Student: The target is an autophagy-related protein from Tracheophyta: MNMELLVFGYLQVIVERFSRSNLPQMEKRKYLVPCDMPVGQFIFILRSRLHLSPGTALFVFVNNTLPQTASLMGSVYDAYKDKDGFLYMCYSSEKTFGCLA

The starting minibinder is: SPLEKAIRIVIDFLEDDVKGIEKLGETNEVAREAINLVRRLVKGEDVSVSEILGVREKVKEEVKKMEKTSSPIFYLIDISQRLNILAVLKAQ

Predicted starting complex, target first:
């Protein structure tokens, strides 16, 4: 079962660009993330890896919703993980873009 | 076993990571060493925790020297993290 890493405190995450977004394509799509990392900290990492200027909007979606930045990645994972053991997240420059998937 | 499956997952992530530093490995000794270590892990060779941590430390030091906007830096950061996870798992 692909959840074996959760027992050791890590989550498998796949990050995808929303197809209509004008943001850069993420070169690395797969991440191993500590379960106790806040969502906001993970978003900061993604901003850094996309080389986004401070004024560029970034919205990160799970199951077409914006998770709370204070929530832990482990909680988001438990709620929305796929049957393959990965949490799928989507990023966009606009809130309505992510919702229209 | 859960432990063996977890180790395999981490090795699979490392295999993907080294693809992002193949060009760097042509001119950088630390990147080349990391690539060679991961290839041995993929082949199923029994690599000691001590050797894994040794390479991890070299990768960490190399990352400190690199420009933060360098394309391969994120692959090396991820390799360092995943080598540490692998060492912890193999020490179980």
């Amino acid at each position: 079962m692909n959840m074996e890493l959760l027992v050791f405190g890590y989550l498998q995450v796949i990050v995808e660009r929303f197809s209509r977004s004008n943001l850069p394509q993420m070169e690395k799509r797969k991440y191993l993330v500590p379960c106790d990392m806040p969502v906001g900290q993970f978003i900061f990492i993604l901003r850094s890896r996309l080389h986004l200027s401070p004024g560029t909007a970034l919205f990160v979606f799970v199951n077409n919703t914006l998770p709370q930045t204070a929530s832990l990645m482990g909680s988001v994972y438990d709620a929305y993980k796929d049957k393959d053991g990965f949490l799928y997240m989507c990023y966009s420059s606009e809130k309505t873009f992510g919702c229209l998937a | 076993s859960p432990l063996e499956k977890a180790i395999r997952i981490v090795i699979d992530f490392l295999e993907d990571d080294v693809k992002g530093i193949e060009k760097l490995g042509e001119t950088n000794e630390v990147a080349r060493e990391a690539i060679n270590l991961v290839r041995r892990l993929v082949k199923g060779e029994d690599v000691s925790v001590s050797e894994i941590l040794g390479v991890r430390e070299k990768v960490k030091e190399e990352v400190k020297k690199m420009e933060k906007t360098s394309s391969p830096i994120f692959y090396l950061i991820d390799i360092s993290q995943r080598l540490n996870i692998l060492a912890v798992l193999k020490a179980q």

Tutor: Every structure and effect on binding here is a computed prediction, not a measurement.

Student: The first trial makes the binder replacements Y75F and V88K. Is predicted binding tighter, looser or the same?

Tutor: About the same. In helix 4, Tyr75 rests against target Glu27 and Lys28, while Phe75, lacking the hydroxyl, keeps only Lys28. Val88 has no lasting contact, and Lys88 just grazes target Tyr10. The starting design remains our baseline, the best so far.

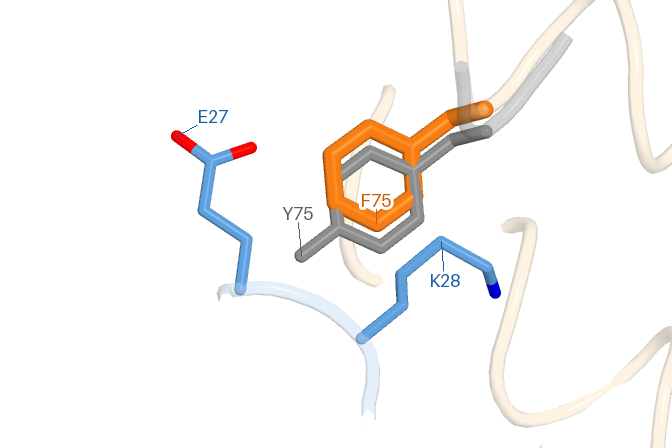
Y75F beside target Glu27 and Lys28, with the old side chain gray, the new one orange and target residues blue. Only one of the repeated predictions is pictured each time, with dashes for its possible hydrogen bonds; a bond that most other predictions lack is treated as absent in the text.

Student: True or false: A6Q with V88K is predicted to outperform the baseline.

Tutor: True, and both carry forward. In helix 1, Ala6 sits against target Leu5 and Phe8. The longer, polar Gln6 meets target Val7 and hydrogen-bonds to the backbone of target Phe8, a residue Lys88 now touches too. Binder Ile9 moves from target Leu5 to Val7, while binder Leu3 and Lys5 lose their contacts. The hydrogen bond may help, but neither replacement is tested alone.

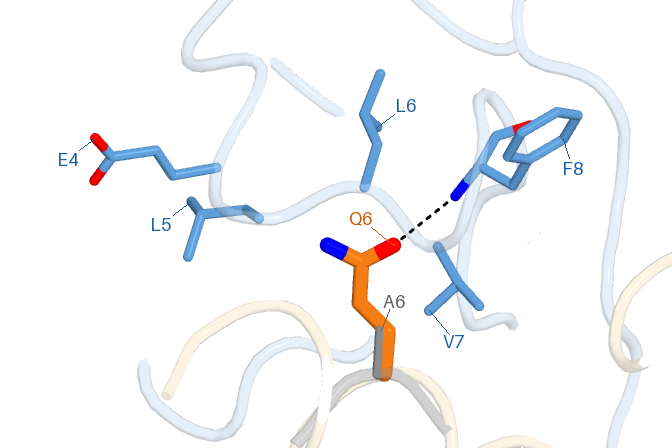
A6Q beside target Leu5, Val7 and Phe8.

Student: Do F13M and I85V give better predicted affinity than the baseline has?

Tutor: No, far poorer. Phe13 in helix 1 nestles among target Gln12, Lys30, Tyr31, Leu32 and Phe86, and Ile85 in helix 4 lies against target Tyr10. Losing a ring and shortening a side chain could leave both patches underfilled, but the variant has no reliable pose to inspect.

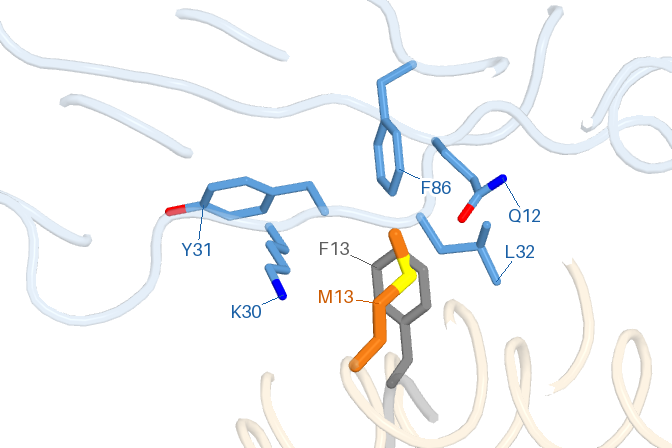
F13M among target Gln12, Lys30, Tyr31, Leu32 and Phe86.

Student: What is the verdict on Q6A with I85L: tighter, looser or the same?

Tutor: Looser, in the prediction. Ala6 restores the original helix 1 contacts but cannot make glutamine's hydrogen bond. Leu85 still meets target Tyr10, while binder Gln81 and Arg82 lose their hydrogen bonds to the backbone of target Leu32 and Lys30. This fits a useful role for Gln6, though leucine's different branching may also matter.

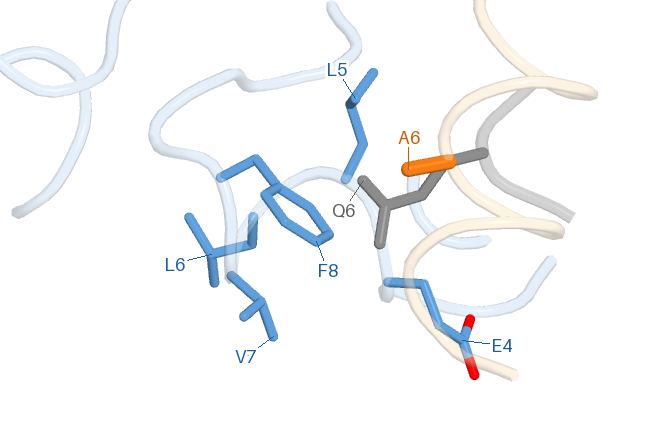
Q6A beside target Leu5, Val7 and Phe8.

Student: True or false: Y75L, I85L and K88E together are expected to beat the baseline.

Tutor: False, they fall far short, with no trustworthy pose. In the baseline, Tyr75, Ile85 and Lys88 touch target Lys28, Tyr10 and Phe8, respectively. Shape and charge change together along helix 4, so the blame cannot be assigned.

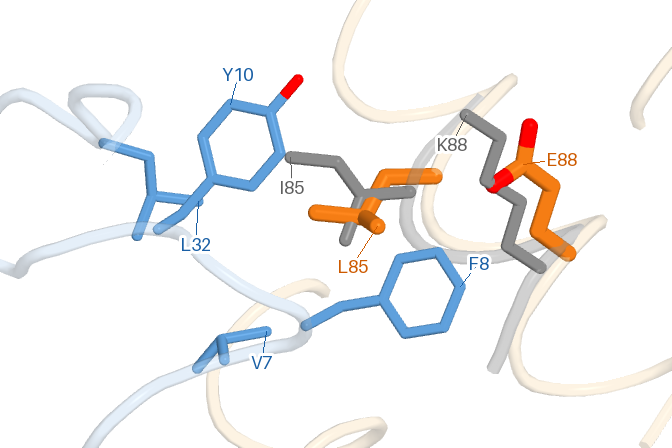
I85L and K88E near target Val7, Phe8, Tyr10 and Leu32.

Student: Do D16Y and F74H improve the computed affinity?

Tutor: No, it is much poorer. Asp16 in helix 1 forms a salt bridge with target Lys30; neutral Tyr16 instead leans on that lysine and hydrogen-bonds to the backbone of target Arg29. Phe74 in helix 4 lies against target Arg49 and His51, whereas the more polar His74 keeps only Arg49. Binder Ser71 gains a hydrogen bond to target Glu27, but binder Gln81 and Arg82 lose theirs to the target backbone. Either replacement could be responsible.

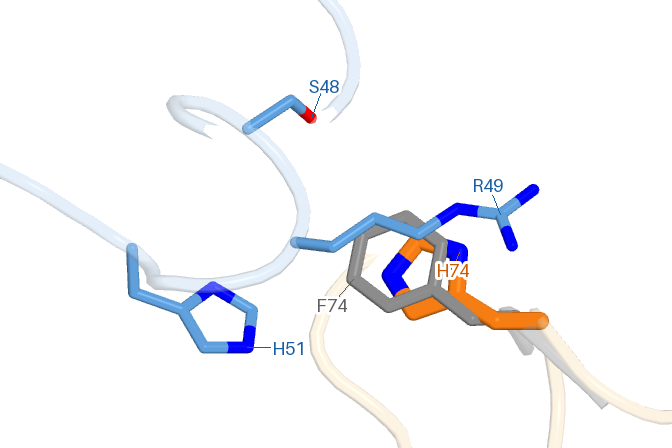
F74H beside target Ser48, Arg49 and His51.

Student: With F13E, F74E and D78E, is modelled binding tighter, looser or the same?

Tutor: Far looser, and the binder cannot be placed with confidence. Both aromatic rings give way to charged groups that are costly to bury. Asp78 in helix 4 forms salt bridges with target Lys28 and Arg49; glutamate keeps the charge but lengthens the reach. Its own effect is hidden by the other replacements.

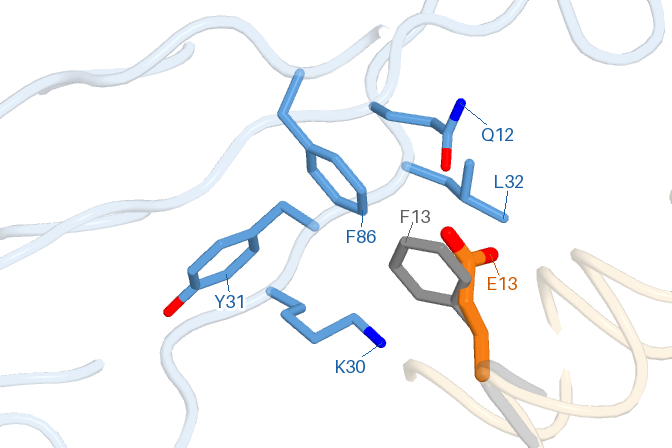
F13E laid onto the baseline's pose, among target Gln12, Lys30, Tyr31, Leu32 and Phe86.

Student: True or false: D16E with D78T is predicted to bind better than the baseline.

Tutor: False, far worse, and no dependable pose emerges. Glu16 retains the charge that pairs with target Lys30, but neutral Thr78 cannot form salt bridges with target Lys28 and Arg49. That makes D78T the likelier culprit, on chemical grounds alone.

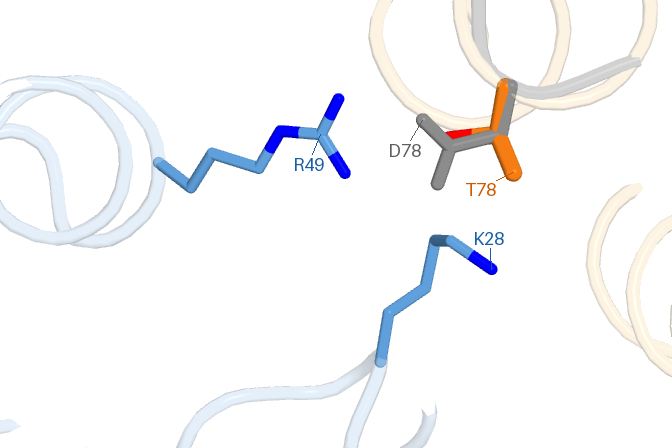
D78T laid onto the baseline's pose, beside target Lys28 and Arg49.

Student: Does F13H alone give better predicted affinity?

Tutor: No, far poorer, with no convincing pose. Here the loss belongs to a single replacement. Histidine is aromatic too, but smaller and more polar, which suggests that the site around target Tyr31, Leu32 and Phe86 needs a large hydrophobic ring.

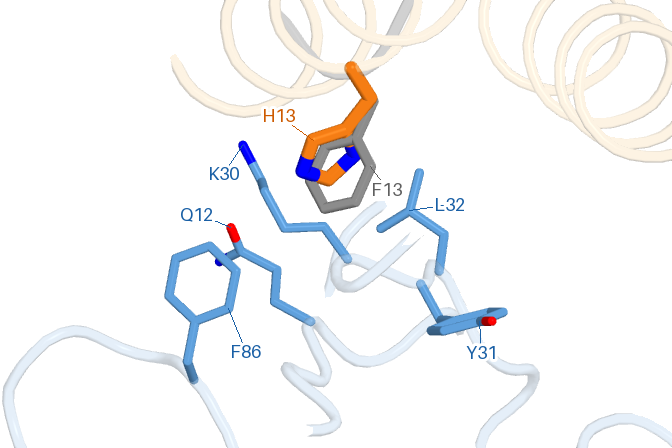
F13H laid onto the baseline's pose, near target Tyr31, Leu32 and Phe86.

Student: Give a verdict on P2I: tighter, looser or the same?

Tutor: Predicted binding is looser. Pro2, at the start of helix 1, has no stable contact, and Ile2 only brushes target Glu4. The hydrogen bond from binder Gln6 moves from the backbone of target Phe8 to that of Leu6. Proline often suits a helix's first turn, so it may help position this end.

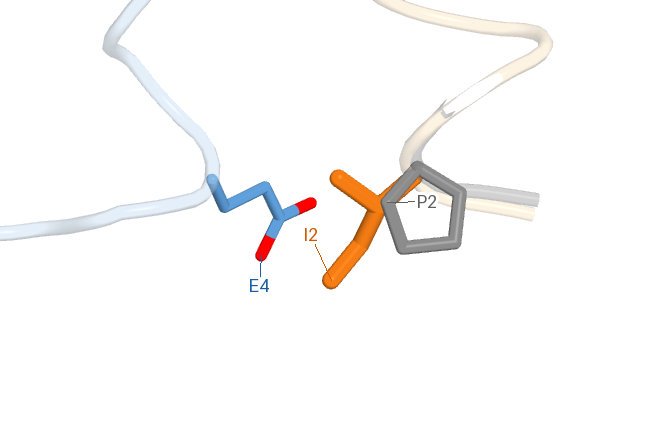
P2I near target Glu4.

Student: True or false: K5R is expected to outperform the baseline.

Tutor: True, and it joins the baseline. Lys5 in helix 1 makes no lasting contact, and Arg5, also positive, only skims target Leu5. So faint a contact does not explain the gain.

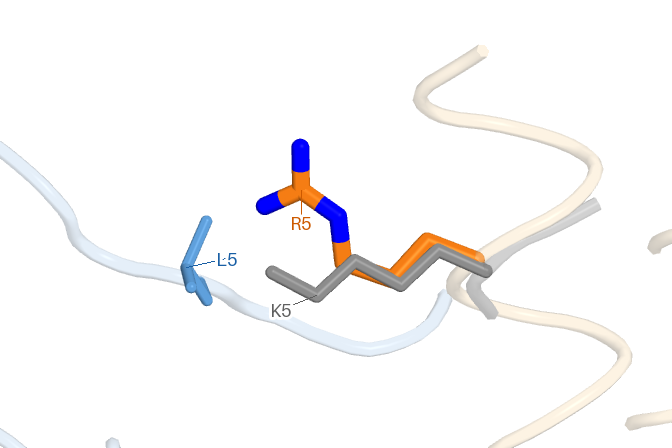
K5R near target Leu5.

Student: Do F13H and K60L raise the computed affinity?

Tutor: No, it drops sharply, leaving no reliable pose. Lys60 in helix 3 has no steady partner on the target, whereas Phe13 fills the site by target Tyr31 and Leu32. F13H has already caused a similar loss alone, so it probably suffices here.

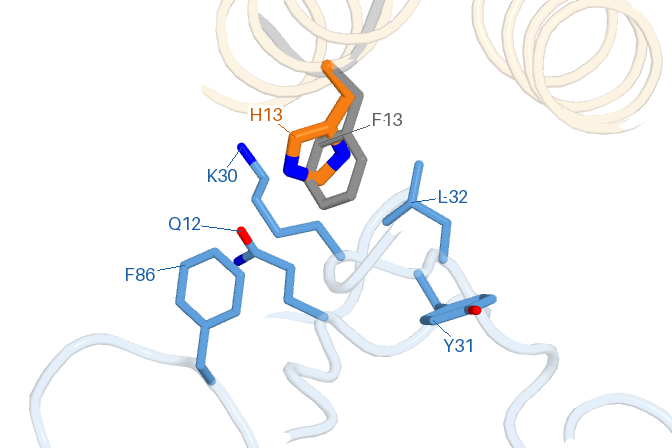
F13H overlaid on the baseline's pose, among target Gln12, Lys30, Tyr31, Leu32 and Phe86.

Student: Tighter, looser or the same for Q6A, K60L and K68D?

Tutor: Looser, as modelled. Ala6 again trades target Val7 and the backbone hydrogen bond for packing against target Leu5 and Phe8. In helix 3, position 60 stays out of contact, and Asp68 loses lysine's light touch on target His51. Binder Arg5 gains a salt bridge with target Glu4 and binder Leu3 regains target Phe8, but binder Ile9 and Lys88 lose target Val7 and Phe8. Gln6 again looks useful in this pose, though it is not isolated.

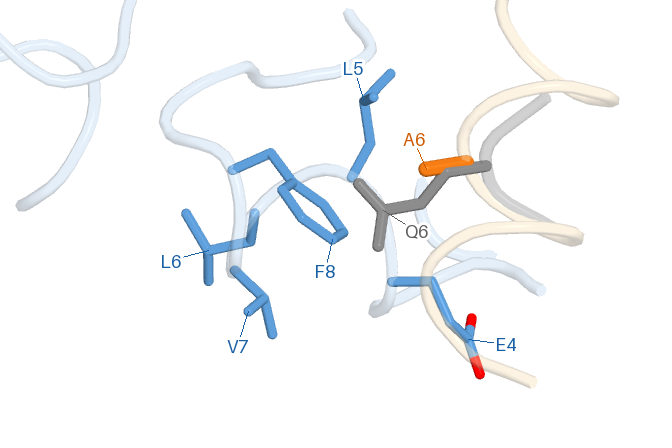
Q6A near target Glu4, Leu5, Val7 and Phe8.

Student: True or false: F13H, Y75F and R82E are predicted to beat the baseline.

Tutor: False, they do far worse and yield no credible pose. Tyr75 contacts target Glu27 and Lys28. Arg82 in helix 4 hydrogen-bonds to the backbone of target Lys30 but sits near the like charge of target Lys28. Glutamate might ease that repulsion, yet F13H probably masks whatever the other replacements do.

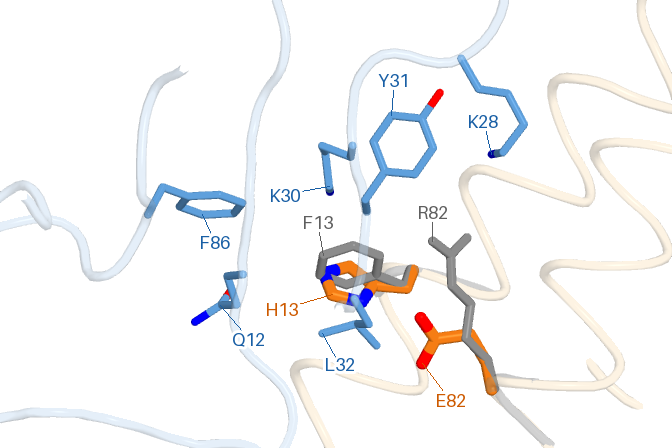
F13H and R82E laid onto the baseline's pose, near target Lys28, Lys30, Tyr31 and Leu32.

Student: Do F74G and A91S give better modelled affinity?

Tutor: No, far poorer. Where Phe74 covers target Arg49 and His51, Gly74 hardly reaches Arg49, and binder Gln81 loses its hydrogen bond to the backbone of target Leu32. Position 91, late in helix 4, makes no steady contact either way. Losing the ring is the likelier cause, and glycine may also destabilize the helix.

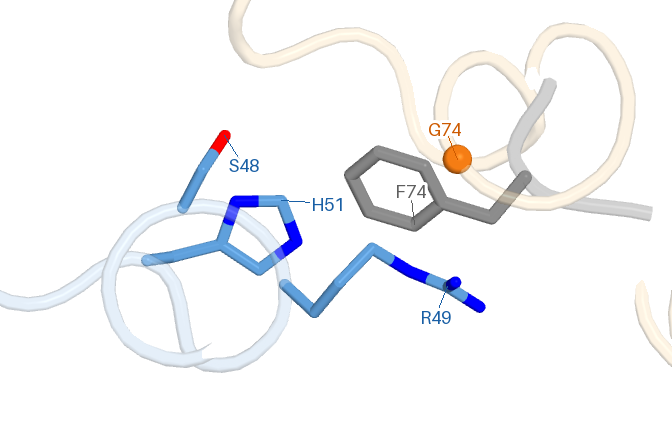
F74G beside target Ser48, Arg49 and His51.

Student: What is the verdict on Q6E, F13V and Q81W?

Tutor: Far looser predicted binding, without a dependable pose. Glu6 lacks the amide with which Gln6 can donate a hydrogen bond to the target backbone. Val13 is much smaller than phenylalanine, and Trp81 adds bulk where Gln81, in helix 4, meets target Tyr10 and Leu32. Any of these could hurt.

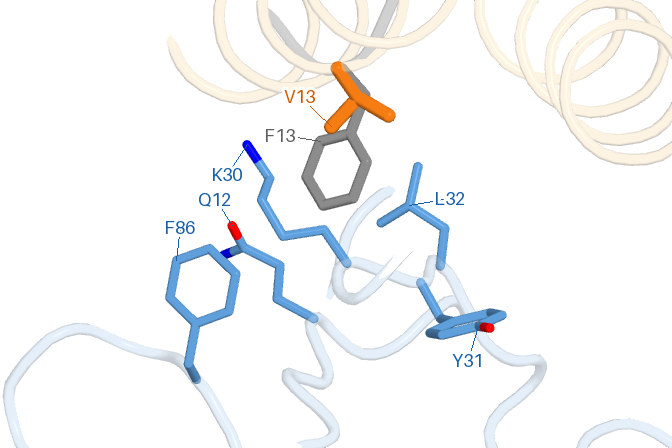
F13V laid onto the baseline's pose, near target Tyr31, Leu32 and Phe86.

Student: True or false: I73N, Y75E and R82L are expected to outperform the baseline.

Tutor: True, and all three carry forward. Loop position 73 has no stable contact before or after. Glu75 gives up tyrosine's packing and lies near the like charge of target Glu27. Leu82 makes no lasting contact, shedding both arginine's backbone hydrogen bond and its repulsion with target Lys28. The pose shifts: binder Arg5 forms a salt bridge with target Glu4, binder Ile9 moves from target Val7 to Glu4 and Leu5, and binder Gln6 loses its contacts. Less positive charge near target Lys28 may help, but no replacement can take the credit alone.

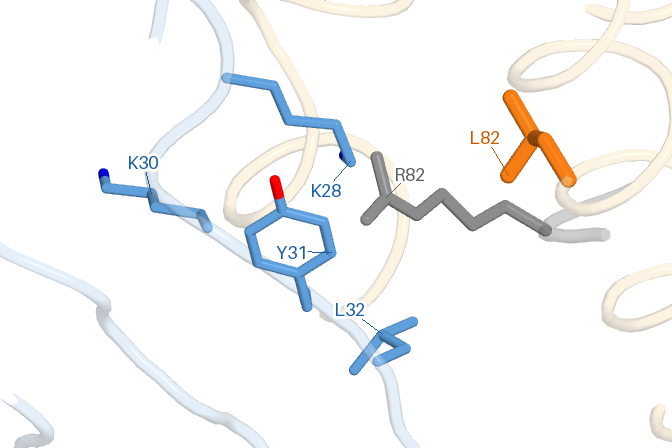
R82L near target Lys28, Lys30, Tyr31 and Leu32.

Student: Does L89Y give better predicted affinity than this baseline has?

Tutor: No, far poorer. Leu89 and Tyr89 both rest against target Phe8 from helix 4, so the contacts do not explain the loss. Perhaps the larger ring or its hydroxyl fits badly.

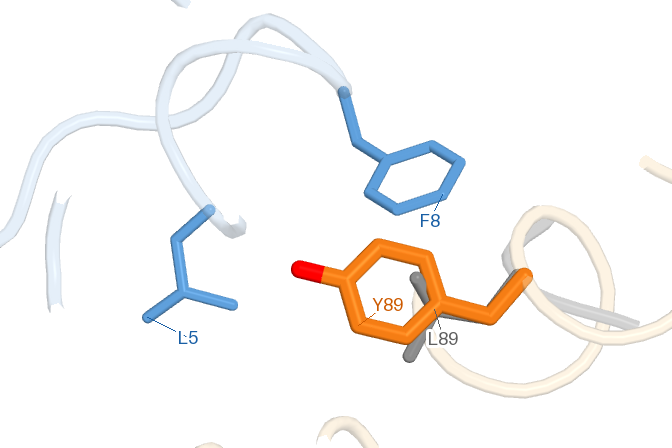
L89Y beside target Leu5 and Phe8.

Student: Which design is best overall?

Tutor: The one carrying K5R, A6Q, I73N, Y75E, R82L and V88K, predicted to bind far better than the start, with a confidently modelled interface: SPLERQIRIVIDFLEDDVKGIEKLGETNEVAREAINLVRRLVKGEDVSVSEILGVREKVKEEVKKMEKTSSPNFELIDISQLLNILAKLKAQ

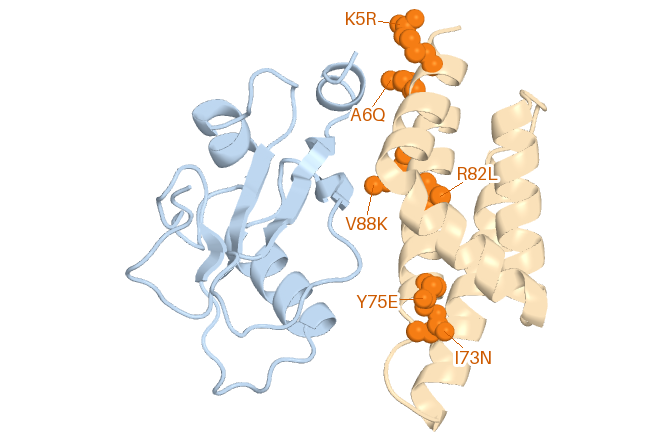
The whole final complex, with the target pale blue, the binder pale orange and side chains that differ from the start as orange spheres.

Student: What does this target want from a binder?

Tutor: The predictions most clearly favor phenylalanine at binder position 13, set among target Gln12, Ile14, Lys30, Tyr31, Leu32 and Phe86, and leucine over tyrosine at 89, against target Phe8. Combined replacements also point to a hydrophobic ring at 74 and aspartate at 78, both meeting target Arg49, and isoleucine at 85 against target Tyr10 and Leu32.

Around that core, the favored design pairs binder Arg5 with target Glu4 and binder Asp17 with target Lys28, while binder Lys88 lies against target Phe8 and hydrogen-bonds to Tyr10. Binder Gln6 appears helpful before the pose shifts, but its role afterward is unclear, and Arg82 can be given up, at least alongside I73N and Y75E.

The predictions argue against isoleucine in place of binder Pro2, smaller or more polar residues at 13 and, less certainly, losing the phenylalanine at 74 or the negative charge at 78.